Nanobody design against 5-hydroxyisourate hydrolase

The chemical problem at this site is that greasy and polar groups lie side by side. The target, 5-hydroxyisourate hydrolase from Eurotiomycetes, presents strands bearing leucines, prolines and a tyrosine along with two histidines and an arginine, while the adjoining loops offer a tryptophan, hydroxyls and exposed backbone. Covering such a surface displaces water, which generally pays off over hydrocarbon but is costly wherever a polar group is left without a partner.

Target sequence: MASPITCHVLNTLSGTPAAGLKATLTLLSTSTSLPTNVSFHAVTNEDGRVKGWDSPTDTTLTELMDKFTAGERIPWSIKFDVGRWYEEKGVECFWPEVEVKFYVKKGERHYHVPVLVGPWTYTTYRGS

Starting nanobody (VHH): QVQLQESGGGLVQPGGSLRLSCAASGGTGITLWMSWVRQAPGEGREWVSSIDAISGFTFYADSVKGRFTIARDNVKNTLYLLMDSLKSDDTAVYYCAKIDLEPDGDLGLHWGQGTQVTVSS

Computed backbone of the complex, before any changes:
């Protein structure tokens, strides 16, 4: 099943996908009574992509998103563990982590977060 | 399709100079980042230098700082690597890499086929 939230990470230092990068997707807040700060986990694949998330509970990402109020903009983040990822490669990185925050609306089918990571800069865009 | 074509490689004596070019064509995305990466026989790929196409900031591996200069001609869509004070350790195939923001909103990663640089007395 395709995830409603995906990302794609490229390493500007090597010109290659950022494979094996730990990512954490977190629900930051909502106007409903739903729990906040619920986190989902993944590791980027060989193409530098997260196509699905591991849930720490029985509730899937899709099931949680189905509980939102229609029309509400819900803040989420994806946190990338880039500091350790570069350290394991012998590269000093200025960033201990990179966190991208974005809004999600109920009823939209897909969000894509492309990120260029590097030891000295990072760049992100709203993807499709 | 984005195509990257490197040129300017060849045989040069230690202490000599070469200028590599990477001509980019065929893309409709926005160029974000361009790099030179080299590979010596039997070795892994080694990052050499990069340019952030938006800001113009340049970055160099410690092994080439002060000897190599990266530059980009936005009009010609061409990346250059000026290599001075060449050493035998610089012998490698030099690849151009380009990262784009594609029209579909995803990142595109493109590589050239490489140009051989040989530094030998």
């Amino acid at each position: 099943m395709a995830s409603p939230i995906t990302c794609h990470v490229l390493n500007t230092l090597s010109g290659t996908p950022a494979a094996g990068l730990k990512a954490t997707l977190t629900l930051l807040s909502t106007s409903t009574s739903l729990p906040t700060n619920v986190s989902f986990h993944a590791v980027t694949n060989e193409d530098g992509r997260v196509k699905g998330w591991d849930s720490p509970t029985d509730t899937t990402l899709t099931e949680l998103m189905d509980k939102f109020t229609a029309g509400e903009r819900i803040p989420w983040s994806i946190k990338f563990d880039v500091g350790r990822w570069y350290e394991e490669k012998g590269v000093e990185c200025f960033w201990p982590e990179v966190e991208v925050k974005f809004y999600v609306k109920k009823g939209e089918r897909h969000y894509h977060v492309p990120v260029l990571v590097g030891p000295w800069t990072y760049t992100t865009y709203r993807g499709s | 399709q984005v195509q990257l074509q490197e040129s300017g490689g060849g045989l040069v004596q230690p202490g000599g100079s070469l200028r590599l070019s990477c001509a980019a064509s065929g893309g409709t995305g926005i160029t974000l980042w361009m790099s030179w990466v080299r590979q010596a026989p039997g070795e892994g790929r080694e990052w050499v230098s990069s340019i952030d196409a938006i800001s113009g900031f340049t970055f160099y591996a410690d092994s080439v700082k002060g000897r190599f200069t990266i530059a980009r001609d936005n009009v010609k869509n061409t990346l250059y690597l000026l290599m001075d004070s060449l050493k035998s350790d610089d012998t490698a195939v030099y690849y151009c890499a380009k990262i784009d923001l594609e029209p579909d909103g995803d990142l595109g990663l493109h590589w050239g086929q490489g140009t051989q640089v040989t530094v030998s007395s």

Every structure and binding effect described here is computed, and none is measured. Numbering runs sequentially along each chain and follows no antibody scheme.

In the starting model, the binder's CDR3 lays Ile99, Leu101, Leu107 and Leu109 against the target, while its Asp106 meets the histidines and arginine. Binder Leu32 and Trp33 in CDR1, Phe59 in CDR2, and Trp47 and Trp111 in the framework add further contacts. Each variant is built on and compared with the template, meaning the best design so far. All swaps are in the binder.

1. Gly105Arg with Asp106Asn gives weaker predicted binding, so the starting design remains the template. Binder Asp106 hydrogen-bonds to target His8 and His112 and forms a salt bridge with target Arg49, whereas the neutral Asn keeps none of these bonds. The new Arg105 makes hydrogen bonds along target Tyr125, Arg126 and Gly127, but brings its positive charge close to that of Arg126. Either the lost pairing or the repulsion could be responsible.

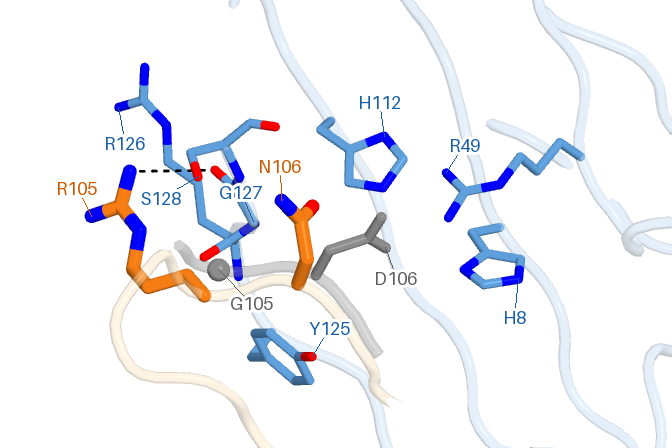
Gly105Arg and Asp106Asn, with old side chains in gray, new ones in orange, and target residues including His8, Arg49, His112 and Arg126 in blue. Each close-up shows one of several predicted models, with close polar atoms joined by dashes; a bond that most other predictions lack is treated as absent in the text.

2. Ile99Tyr with Asp106Thr comes out behind in the prediction. The tyrosine hydrogen-bonds to the backbone of target Thr12 and Gly15 but gives up the isoleucine's packing against target Leu10. Binder Thr106 finds no lasting partner, so the new bonds probably fail to repay the loss of the aspartate's network.

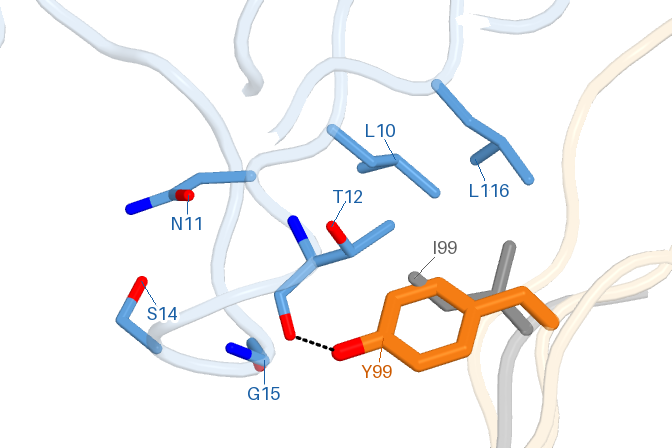
Ile99Tyr beside target Leu10, Thr12, Gly15 and Leu116.

3. With Asp52Asn and Phe57Leu, predicted binding is weaker. Neither CDR2 position holds a contact with the target before or after. Elsewhere, binder Ser50 gains a hydrogen bond to the backbone of target Thr12, while binder Leu32 and Leu107 lose target Tyr125 and His8, respectively. These and other mixed shifts offer no clear explanation.

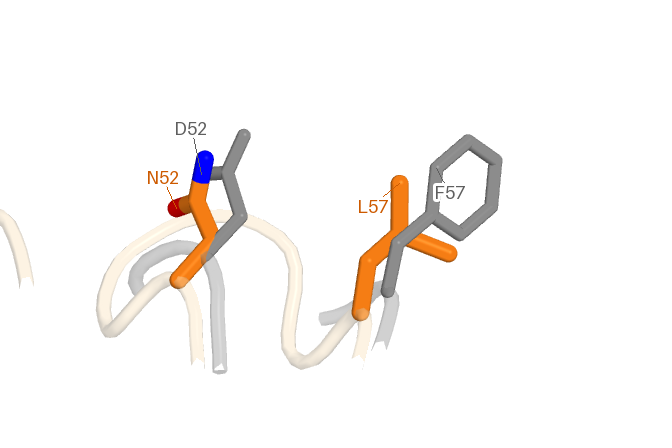
Asp52Asn and Phe57Leu, with no target residue near enough to draw.

4. Asp106Val plus Leu109Phe falls far behind in the prediction. In the template, the aspartate supplies the salt bridge and the leucine lies along target Gly15, Thr16 and Pro17. The variant cannot be placed reliably on the target, so its contacts are unknown. Valine cannot replace a carboxylate and the ring may be too bulky, but the two effects cannot be separated.

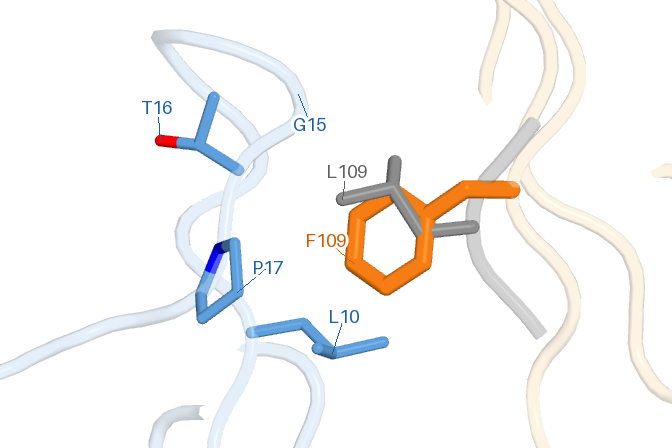
Leu109Phe with target Leu10, Gly15, Thr16 and Pro17.

5. Ile99Met with Gly108Ser makes predicted binding stronger, and both swaps enter the template. Methionine keeps the contacts with target Leu10, Thr12 and Leu116 and also reaches Gly15, plausibly because its chain is longer and more flexible. Binder Ser108 only grazes target Leu10, as the glycine does, and binder Asp104 gains a backbone-to-backbone hydrogen bond with target Ser128. The contacts point toward the methionine, though this pair does not isolate it.

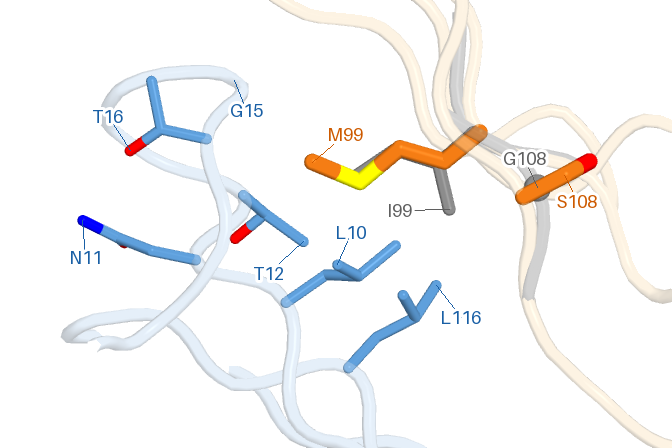
Ile99Met and Gly108Ser near target Leu10, Thr12, Gly15 and Leu116.

6. Ser108Asn and Leu109Ile together weaken predicted binding. Binder position 108 stays at the fringe of target Leu10. At 109, isoleucine holds target Gly15 but loses Thr16 and Pro17, which suggests that branching nearer the backbone suits this stretch less well, even at the same side-chain size.

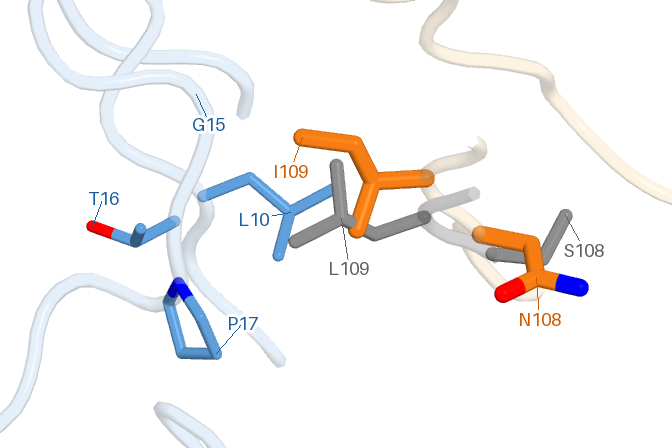
Leu109Ile and Ser108Asn with target Leu10, Gly15, Thr16 and Pro17.

7. For Met99Ile with Gly105Asp, predicted binding is much weaker. Isoleucine retains target Leu10 and Leu116 but loses Thr12 and Gly15. The new aspartate rests against target Gly127, while binder Asp104 loses its backbone pairing with target Ser128 and binder Leu107 leaves target His8. Shorter reach at 99 and a disturbed CDR3 may both contribute.

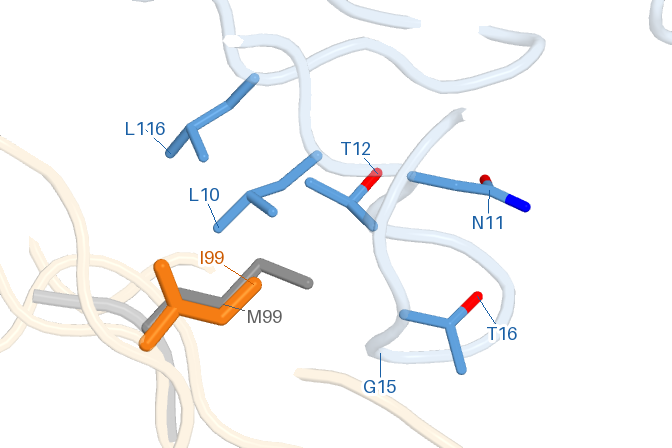
Met99Ile beside target Leu10, Thr12, Gly15 and Leu116.

8. Leu107Glu with Leu109Val comes out far behind in the prediction. Binder Leu107 ordinarily nestles among target His8, Leu10, Pro114, Val115 and Leu116, and the variant yields no trustworthy bound arrangement. Burying a carboxylate on that largely nonpolar patch is probably expensive, and valine may also be too short to span target Gly15 through Pro17.

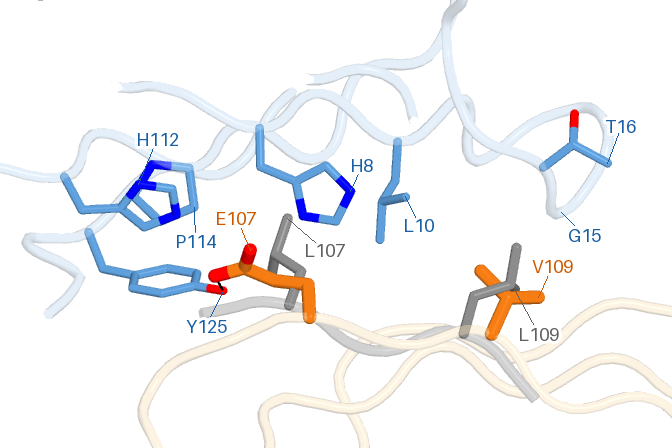
Leu107Glu and Leu109Val among target His8, Leu10, Gly15, Thr16 and Pro114.

9. Phe59Trp leaves predicted binding about the same and is not carried forward. In the template, this CDR2 phenylalanine lies against target Thr121, and the larger indole touches target Trp120 as well. Either ring seems acceptable beside this loop, and the extra contact brings no evident benefit.

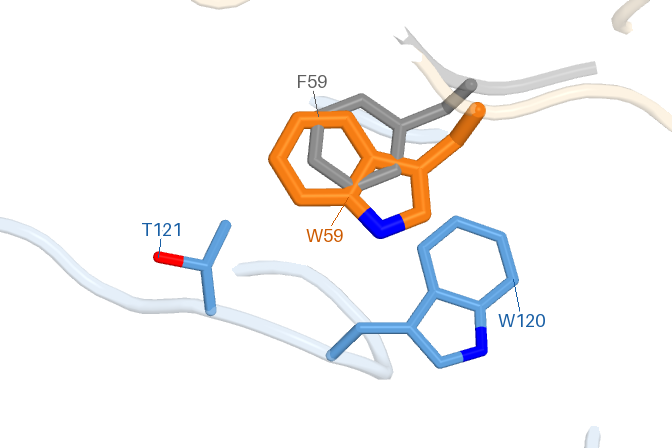
Phe59Trp next to target Trp120 and Thr121.

10. Gly105Leu alone makes predicted binding much weaker. The glycine just brushes target His112, Pro114, Gly127 and Ser128. Leucine adds packing against target Gly127 and a backbone hydrogen bond to target Tyr125, yet binder Leu32 loses Tyr125, binder Leu107 loses target His8, and the backbone pairing of binder Asp104 with target Ser128 disappears. Glycine's small size or backbone freedom probably lets its neighbours seat properly.

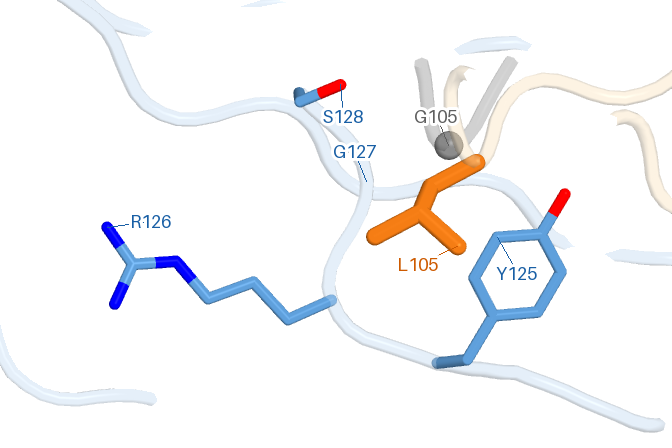
Gly105Leu alongside target Tyr125, Arg126, Gly127 and Ser128.

11. Met99Asp puts the variant far behind in the prediction. The methionine covers target Leu10, Thr12, Gly15 and Leu116, while with aspartate no dependable complex emerges. A short, charged side chain would have to shed water beside two leucines with no countercharge to meet, which is the likely penalty.

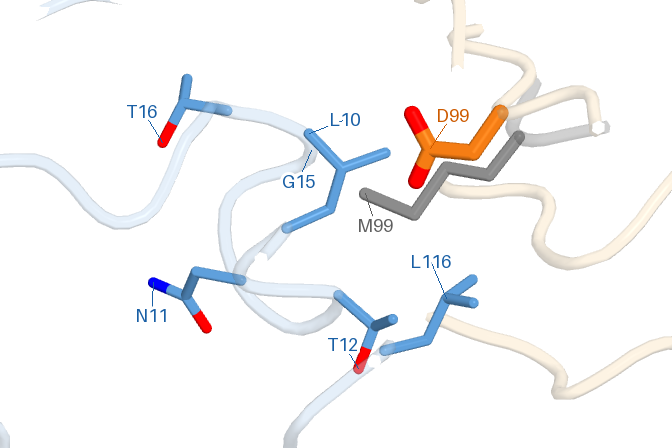
Met99Asp with target Leu10, Thr12, Gly15 and Leu116.

12. Ile30Arg with Glu102Thr comes out ahead in the prediction, and both join Met99 and Ser108 in the template. Neither position, in CDR1 and CDR3 respectively, touches the target steadily before or after, and binder Asp104 actually loses its backbone pairing with target Ser128. The contacts do not explain the gain. A more positive net charge or altered loop preferences are only possibilities.

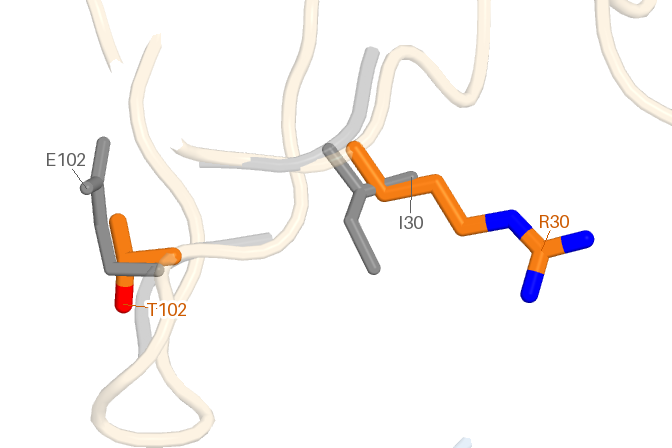
Ile30Arg and Glu102Thr, with no target residue close enough to show.

13. Predicted binding is much weaker with Leu32Tyr and Ser35Lys. In the template's CDR1, the leucine sits against target Leu116 and Tyr125, and the serine lightly touches target Thr12. The variant has no reliable placement. Both swaps add bulk and one adds charge, so crowding or an unpaired lysine could be the cause.

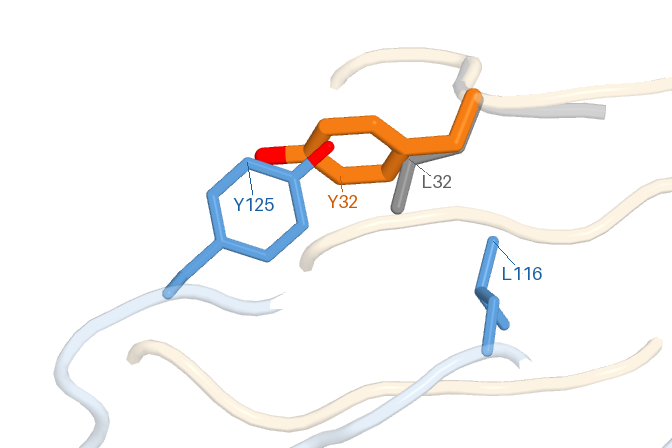
Leu32Tyr, laid onto the template's pose, with target Leu116 and Tyr125.

14. Met99Ile with Thr102Ile lands far behind in the prediction. Binder position 102 remains without a steady contact, while Ile99 again loses target Thr12 and Gly15. Binder Leu107 also slips from target His8 and Val115. A new hydrogen bond from binder Trp47 to the backbone of target Leu13 apparently cannot compensate.

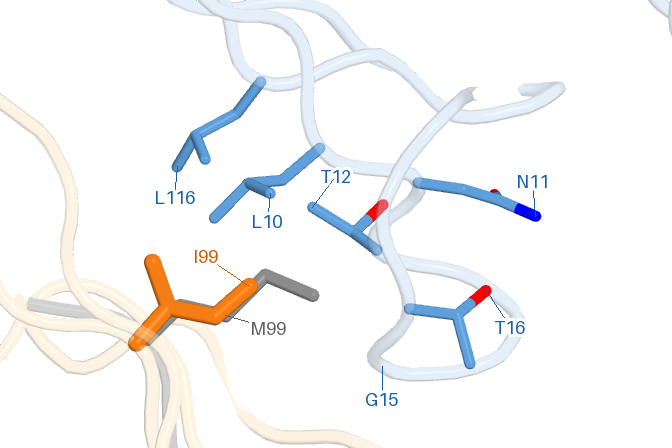
Met99Ile near target Leu10, Asn11, Thr12, Gly15 and Leu116.

15. Phe57Arg with Met99Ile gives much weaker predicted binding. The arginine merely skims target Thr121, the isoleucine again lacks target Thr12 and Gly15, and binder Leu107 loses target Val115. Met99Ile has now fared badly with three different companions, which implicates the loss of methionine without testing it alone.

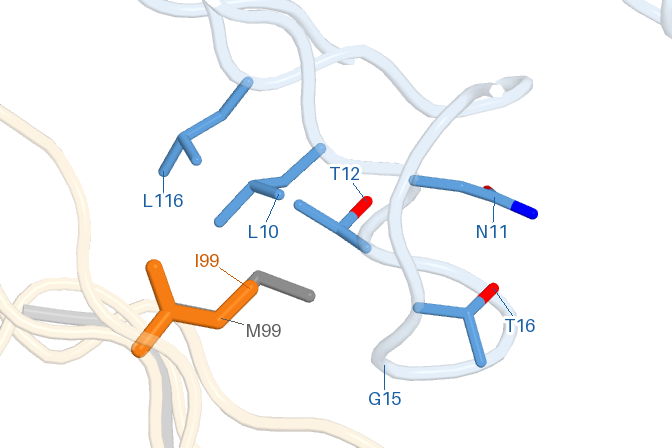
Met99Ile with target Leu10, Thr12, Gly15, Thr16 and Leu116.

16. Leu101Val plus Leu107Trp trails the template by a wide margin in the prediction. The original Leu101 contacts target Tyr125, and binder Leu107 fills the patch around target Leu10 and Pro114. No credible complex is modelled after the swaps. Tryptophan is hydrophobic but may be too large for that space, and valine may fall short of the tyrosine.

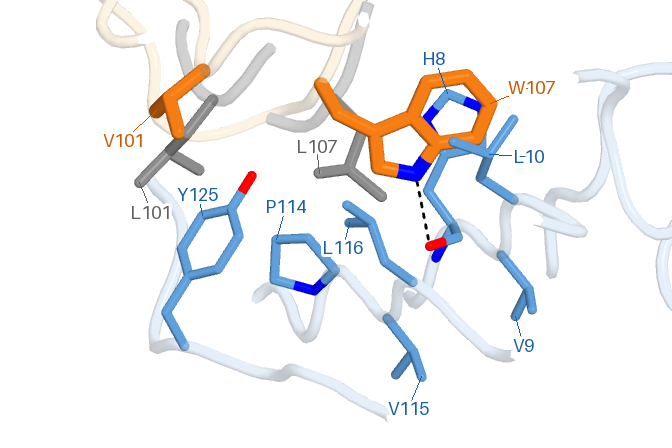
Leu107Trp and Leu101Val among target His8, Leu10, Pro114, Leu116 and Tyr125.

17. With Leu101Tyr and Leu107Trp, predicted binding is again much weaker. The same two leucine contacts are at stake, and the bound position is again uncertain. Since a smaller and a larger residue at 101 give the same result, the shared tryptophan is the simplest suspect, although both replacements at 101 could also be harmful.

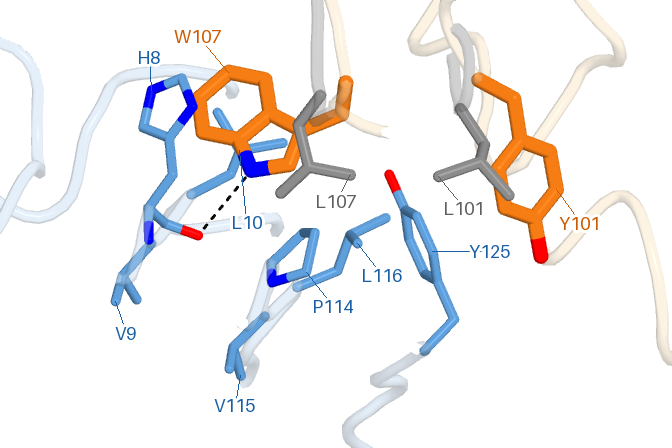
Leu107Trp and Leu101Tyr among target His8, Leu10, Pro114, Leu116 and Tyr125.

18. Ala97Val strengthens predicted binding and is kept. The alanine, at the base of CDR3, has no steady contact with the target. Valine just reaches target Gly15, and binder Leu109 regains packing against target Pro17, a contact also seen in earlier templates. With so little direct contact, the added bulk may work by supporting the neighbouring side chains.

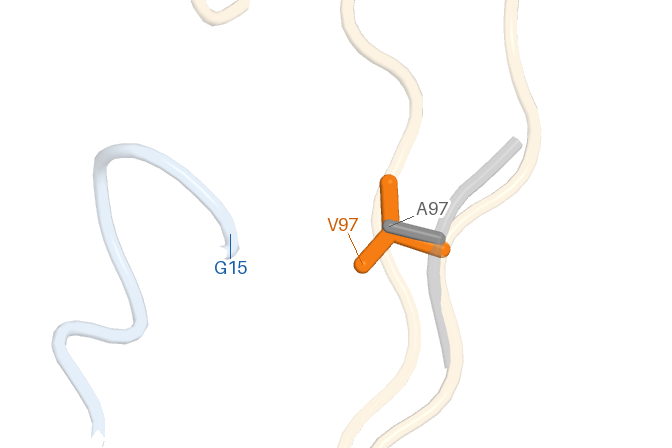
Ala97Val beside target Gly15.

The best design overall carries Ile30Arg, Ala97Val, Ile99Met, Glu102Thr and Gly108Ser. Its predicted binding is much stronger than that of the starting nanobody, and its interface is modelled with confidence.

Final sequence: QVQLQESGGGLVQPGGSLRLSCAASGGTGRTLWMSWVRQAPGEGREWVSSIDAISGFTFYADSVKGRFTIARDNVKNTLYLLMDSLKSDDTAVYYCVKMDLTPDGDLSLHWGQGTQVTVSS

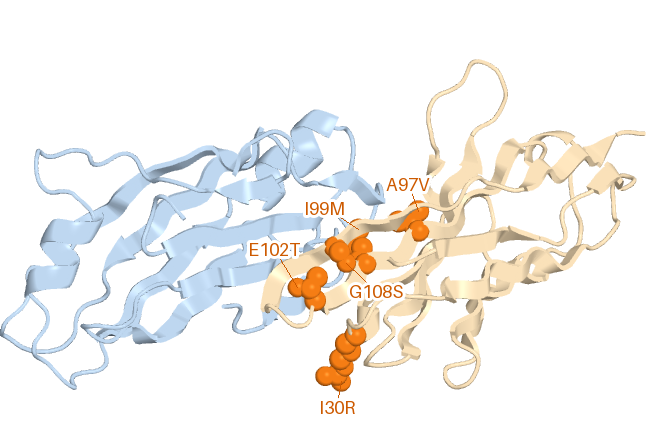
The whole final complex, with the target in pale blue, the binder in pale orange, and side chains that differ from the start as orange spheres.

Against this target, the predictions favor a CDR3 with closely fitted aliphatic side chains. Binder Met99 spans target Leu10, Thr12, Gly15 and Leu116, binder Leu107 occupies the patch formed by target His8, Leu10 and Pro114 through Leu116, and binder Leu109 follows target Gly15 through Pro17, perhaps helped by binder Val97. Beside this core they favor Asp at binder position 106, paired with target His8, His112 and Arg49, and Gly at 105. The evidence for 106, 107 and 109 comes from paired swaps, but every variant that changes them falls behind.

Around the core, binder Leu32 and Leu101 cover target Tyr125, and either Phe or Trp serves at binder position 59. The binder's Trp33, Trp47 and Trp111 also make contact, though their importance is untested. Its Arg30 and Thr102 are favored as a pair for reasons the interface does not reveal.

The predictions argue against carboxylates at 99 or 107, neutral replacements for Asp106, and larger residues at 105. They also disfavor variants with isoleucine in place of Met99 or Leu109, or with large aromatic rings at 32, 107 or 109. An added hydrogen bond or contact is no assurance of stronger predicted binding, particularly when it comes at the expense of the existing packing.